Student: A valine wedged between two prolines stands out in a loop of our target, small ribosomal subunit protein uS10 from Dehalococcoides mccartyi.

The target sequence is: MTKQKIRIKLKGFDHKILDQSALQIVEALERTGATISGPVPLPTRIQRYSVIRSSFIDKDSQEQFEIRTHKRLIDIVETTSKTIDALTNLNLPAGVSIDIKL

The starting minibinder is: ETLEEAYERAKDALVRAIKGGASEDEVEVLMRAFIRAMMPYDVEIEKEPDPYSEDNPRINQVMGGVLEVSRSFGGSERLRRLFFRVRSQ

This is the structural model for those sequences.
Amino acid sequence: MTKQKIRIKLKGFDHKILDQSALQIVEALERTGATISGPVPLPTRIQRYSVIRSSFIDKDSQEQFEIRTHKRLIDIVETTSKTIDALTNLNLPAGVSIDIKL
Amino acid sequence: ETLEEAYERAKDALVRAIKGGASEDEVEVLMRAFIRAMMPYDVEIEKEPDPYSEDNPRINQVMGGVLEVSRSFGGSERLRRLFFRVRSQ
């Protein structure tokens, strides 16, 4: 049996929903007997852009908008056979994206 | 002091306080300091790769420290829930 570290990245626009999802995932994985590290906050990606809000373009009167993508990292240090099954059955609320690296 | 050194100092202070039986209020303060030391900065609106990708040795240090802190709870559900609560803020 090969022990393999699994790294889970969670992304979302709402940090409250993201943190709740991360907690639920960690609890579910811990019940499978896996050894878990995390969730750890990764740096937030910020995308900024300016929008001209008038049909008359006014360069001095631009509004700035930003989109924040919050990220959390979870490592599974020691997996069990049940851990893989739990990963396939994860519940993801709207607005949470998951990326799993083996 | 480097980010790596500040993180290790905050981790050691938290672990020492837990093992020494510090109050939950003292532990919470140290937990917040530990979390602040692990979160370095925002990434701007750019095509920059994640600074904490799996290839970054900094992320391995961070994940190792979090595991060590979690193990220091000794099975205490109160400390585990406190740690999750602080991280959720």

Tutor: That loop, the nearby strands and a helix make up the site. All structures and effects on binding here are computed, not measured. Each round is compared with the incumbent, the best design so far.

Student: Does D42->L bind the target more tightly than the starting design?

Tutor: Yes, it is predicted to bind far more tightly, and becomes the incumbent. The aspartate, in binder helix 2, only grazes target T44, whereas leucine rests against target L42 and P43. That nonpolar patch probably suits a hydrocarbon better than a charge. The pose also shifts, with binder E46 replacing D50 as the salt-bridge partner of target K71, so the benefit may not all be local.

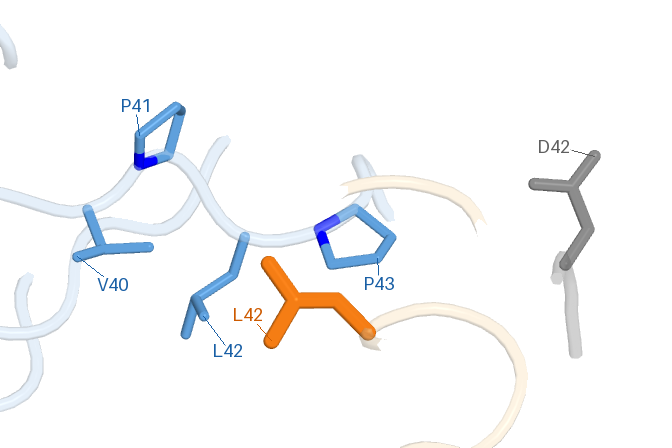
D42->L near target V40, P41, L42 and P43, with the old binder laid onto the new pose, the old side chain gray, the new orange and target residues blue. The close-ups each come from a single predicted structure, whose polar contacts are dashed; the text counts only contacts that most of the models share.

Student: Quick check on N60->Q: gain, loss, or wash?

Tutor: A predicted gain, and it carries forward. Both amides, in helix 3, hydrogen-bond to target K5 and R7, so the local contacts don't explain it. Elsewhere, some contacts disappear, while binder M39 meets target L42 and binder R87 gains hydrogen bonds to the target backbone at G38 and P39.

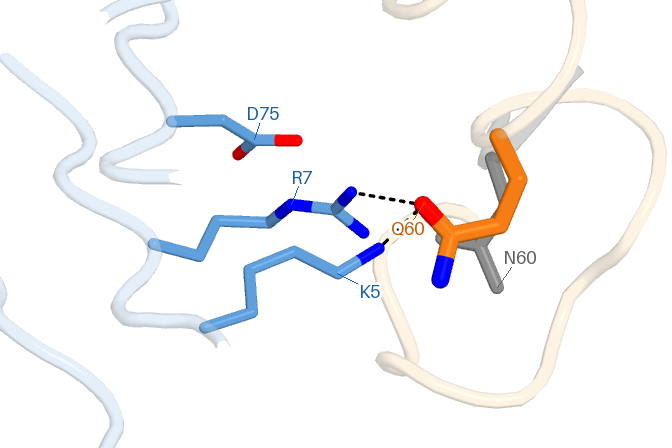
N60->Q with target K5, R7 and D75.

Student: Is the V66->G version a better binder than the incumbent?

Tutor: No, it is modelled as far poorer. The valine in helix 3 lies against target V40, the residue between the prolines. With glycine, the binder cannot be placed reliably. Glycine removes the side chain and tends to destabilize helices, and either could contribute.

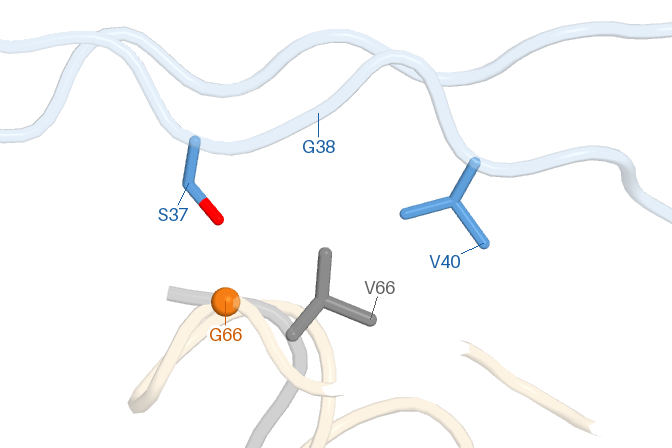
V66->G with target S37, G38 and V40.

Student: Would R87->W bind less well than the incumbent?

Tutor: Yes, less well, by prediction. The arginine in helix 4 touches target P39 and P41 and hydrogen-bonds to the backbone of G38 and P39. Tryptophan keeps only the P41 contact. Its large, rigid ring may fit this loop less readily than a flexible chain.

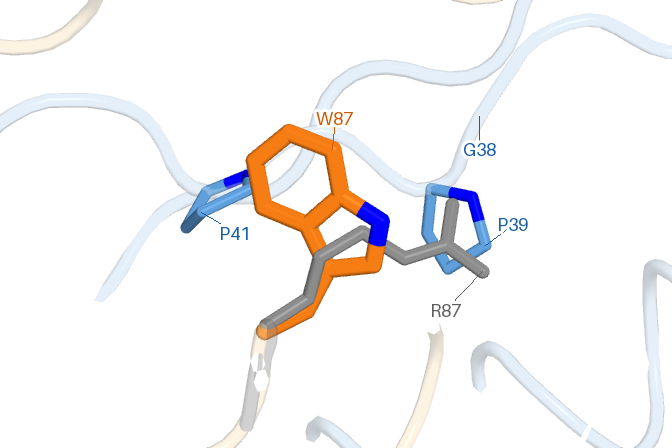
R87->W with target G38, P39 and P41.

Student: Does E46->Y tighten binding?

Tutor: No, computed binding is far weaker. The glutamate in helix 2 leans on target P43 and forms a salt bridge with K71. Tyrosine trades both for target L42, while binder M39, L42 and Y52 each lose a contact. The ring may be disturbing the packing around it.

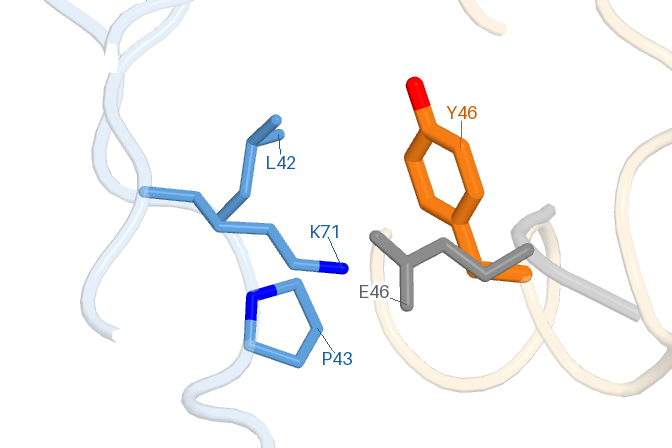
E46->Y with target L42, P43 and K71.

Student: R80->F: gain, loss, or wash?

Tutor: A predicted loss. The arginine in helix 4 pairs with target E30. Phenylalanine instead meets target A22, L23 and P39, but binder R87 loses its hydrogen bonds to the loop, and binder E77 comes close to the like-charged target E27. The added packing apparently cannot repay those polar costs.

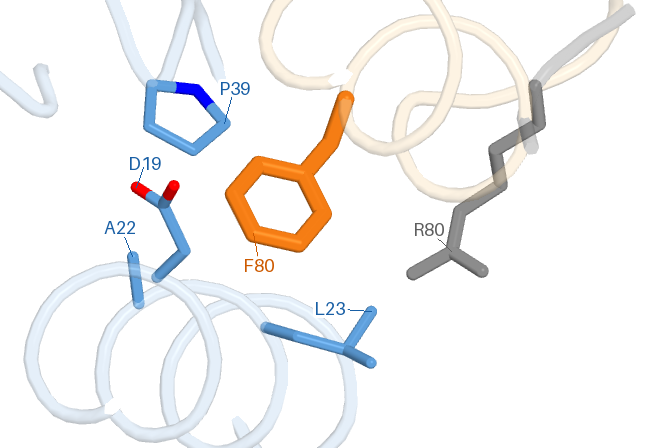
R80->F near target D19, A22, L23 and P39, with the old binder laid onto the new pose.

Student: Do I59->N, R71->E and R80->E together make a better binder?

Tutor: No, a far poorer one in the model, with no dependable placement. In the incumbent's helix 3, I59 touches target L73 and R71 brushes target T35, while binder R80 pairs with target E30. Making I59 polar could hurt, as could facing E30 with another acid, but the effects cannot be separated.

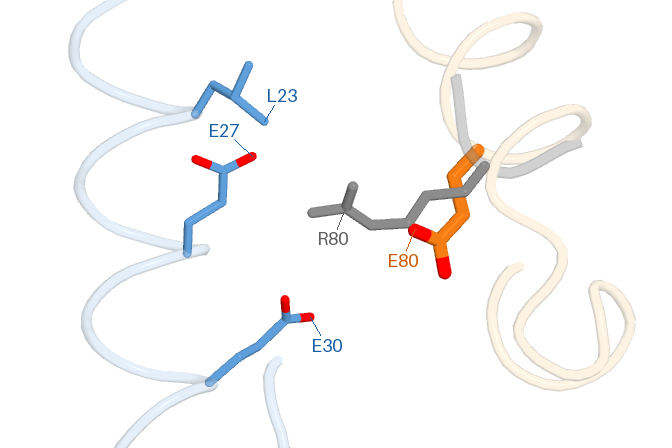
R80->E near target L23, E27 and E30, with the variant laid onto the earlier design's pose.

Student: Would L67->F bind less well?

Tutor: No, it is expected to bind about as well, and the incumbent stays. Leucine in helix 3 contacts target T35, and phenylalanine adds S37. These small polar strand residues may offer a larger hydrophobe little reward.

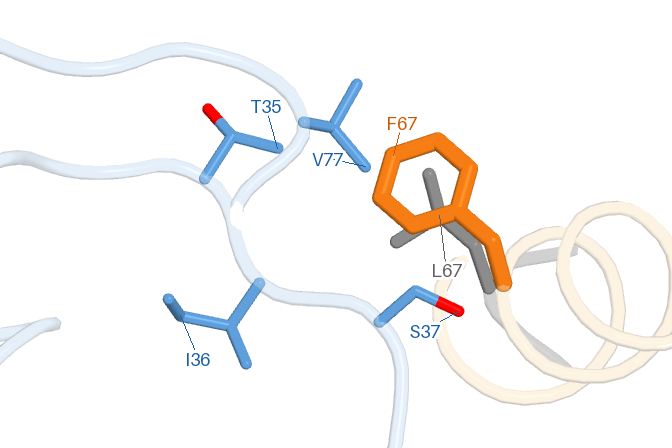
L67->F with target T35, I36, S37 and V77.

Student: Does combining E54->L, Q60->N and R87->M give tighter binding?

Tutor: Yes, predicted binding is tighter, and all three enter the incumbent. In the binder's loop, E54 only skims target K5 and R7, whereas leucine nestles among K5, R7, K101 and L102, plausibly using the hydrocarbon stems of the basic residues. Binder position 60 returns to asparagine, still bonded to K5 and R7. Binder M87 gives up arginine's hydrogen bonds and lies against target V40 and P41. No single mutation can take the credit.

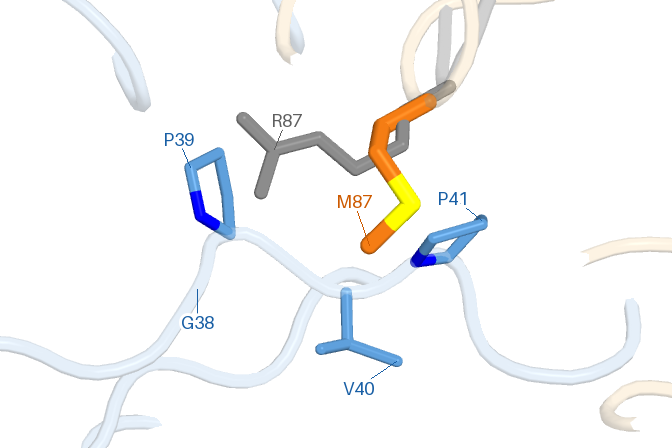
R87->M with target G38, P39, V40 and P41.

Student: Y52->M, I59->W and R80->N together: gain, loss, or wash?

Tutor: A large computed loss. Y52, in the binder's loop, makes a backbone hydrogen bond with target R7 and touches K9, L42 and L73, while methionine only rests against R7 and K9. Binder W59 keeps target L73 and adds R7 and L42. Binder N80 loses the bridge to target E30 and finds no lasting partner. Lost polar links may outweigh the added bulk, though no mutation is isolated.

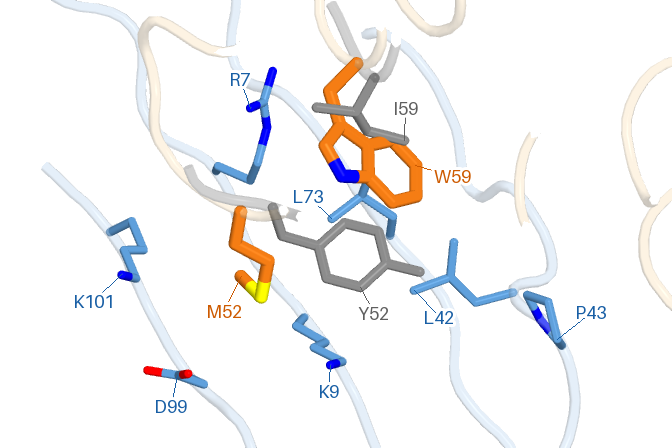
Y52->M and I59->W with target R7, K9, L42, P43, L73, D99 and K101.

Student: Is the M87->L version the better binder?

Tutor: No, they're predicted to be on par, so methionine stays. Leucine keeps target P41 but lets go of V40, which suggests that this position need not reach both.

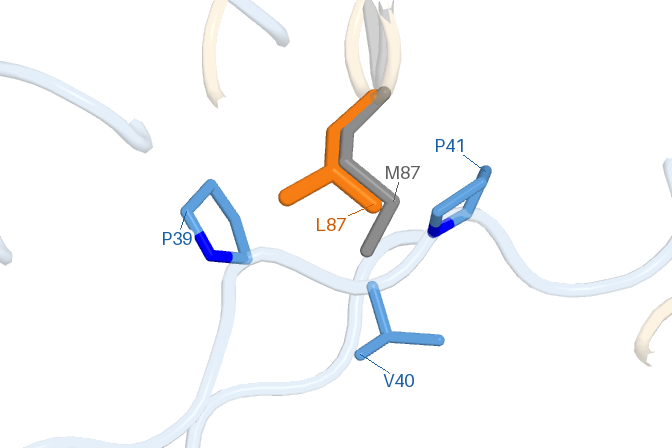
M87->L with target P39, V40 and P41.

Student: Would S88->K weaken binding?

Tutor: No, modelled binding is about the same, and serine stays. Either residue in helix 4 sits against target D19. Lysine offers the opposite charge, but no salt bridge appears, so proximity alone seems insufficient.

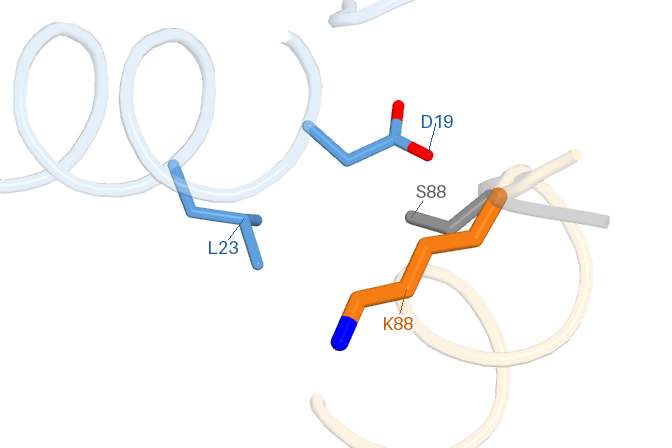
S88->K with target D19 and L23.

Student: Does E46->R bind more tightly than the incumbent?

Tutor: No, predicted binding is essentially unchanged, and glutamate remains. Arginine loses the bridge to target K71, but keeps P43 and hydrogen-bonds to the backbone of T44. Negative charge therefore looks dispensable here. Both tolerated residues are flexible, touch P43 and find a polar partner, unlike tyrosine.

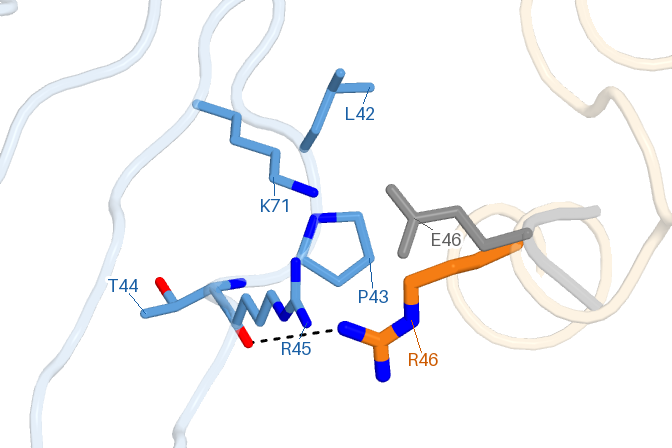
E46->R with target L42, P43, T44, R45 and K71.

Student: And M87->F: gain, loss, or wash?

Tutor: A computed wash, so it is not kept. Phenylalanine covers target V40 and P41 as methionine does. This nonpolar surface seems to accept several shapes, although the larger tryptophan falls short of arginine in an earlier design.

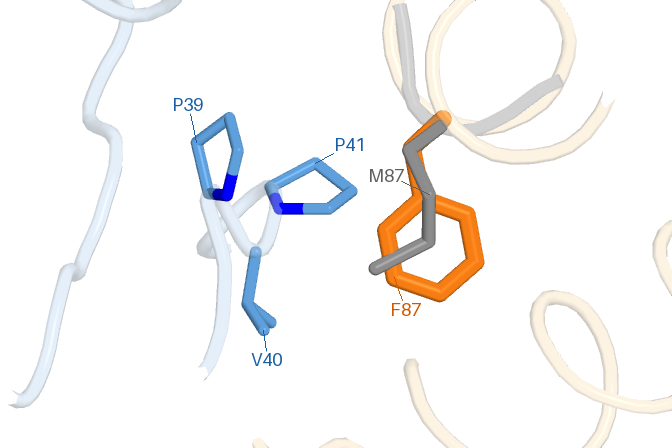
M87->F with target P39, V40 and P41.

Student: Does Y52->E make a better binder?

Tutor: No, the predictions put them level, and tyrosine stays. Glutamate preserves the backbone hydrogen bond with target R7 and the contacts with K9, L42 and L73. It adds a salt bridge to K9, and binder D50 pairs with target K101, without net benefit. The shared contacts may matter more than the aromatic ring.

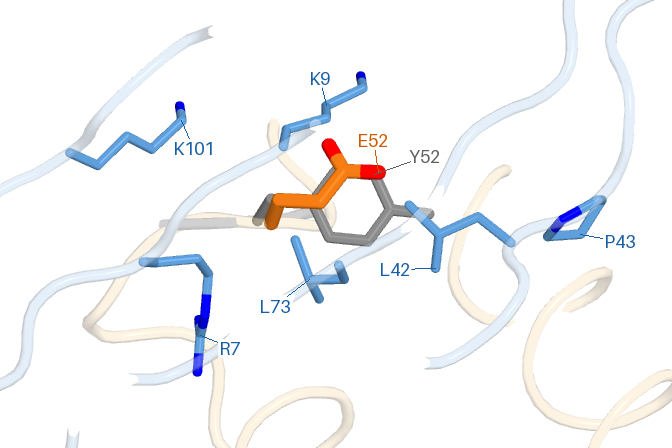
Y52->E with target R7, K9, L42, P43, L73 and K101.

Student: Would M63->F bind less well than the incumbent?

Tutor: Yes, it is predicted to bind less well. The methionine in helix 3 fits among target S37, V40, L73, I74 and D75, with a backbone hydrogen bond to S37. Phenylalanine retains these and adds R7, but binder Y52 loses target K9 and binder L54 loses target K101. The rigid ring may nudge the binder's loop out of place.

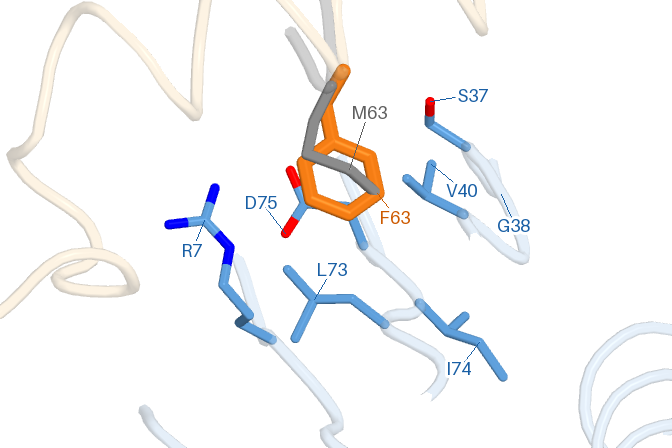
M63->F with target R7, S37, G38, V40, L73, I74 and D75.

Student: Which design comes out best overall?

Tutor: The one from the ninth round, with a confidently modelled interface and far better predicted binding than the start. It carries D42->L, E54->L and R87->M, with position 60 back at asparagine.

Its sequence is: ETLEEAYERAKDALVRAIKGGASEDEVEVLMRAFIRAMMPYLVEIEKEPDPYSLDNPRINQVMGGVLEVSRSFGGSERLRRLFFRVMSQ

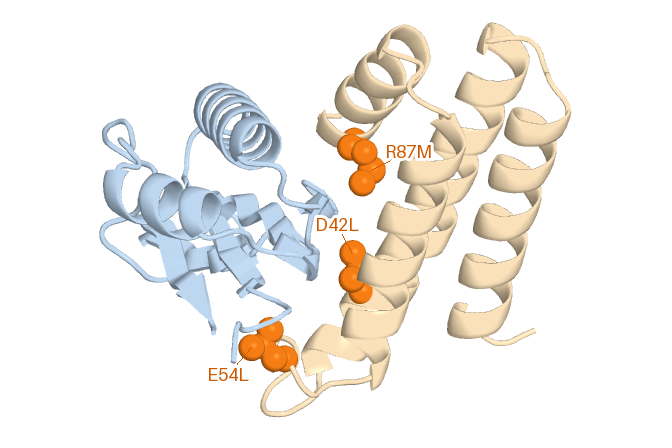
The final complex, with the target pale blue, the binder pale orange and side chains that differ from the start as orange spheres.

Student: So what does this target want from a binder?

Tutor: The predictions favor nonpolar cover for its proline-rich loop: binder L42 against target L42 and P43, binder V66 against target V40, and a flexible binder M63 reaching from that loop to the strands. At binder position 87, methionine, leucine and phenylalanine serve about equally.

Around that core, they favor binder R80 opposite target E30, an amide at binder 60 for target K5 and R7, and glutamate or arginine at binder 46 beside target P43. Binder 52 can be tyrosine or glutamate, both keeping the backbone bond with target R7. Binder L54 and I59 supply nonpolar packing, though their support comes only from combined mutations.

They disfavor aspartate at binder 42, glycine at 66, and the rings of Y46, F63, F80 and W87. Extra contacts alone do not ensure better predicted binding, especially when they come at the expense of neighboring ones.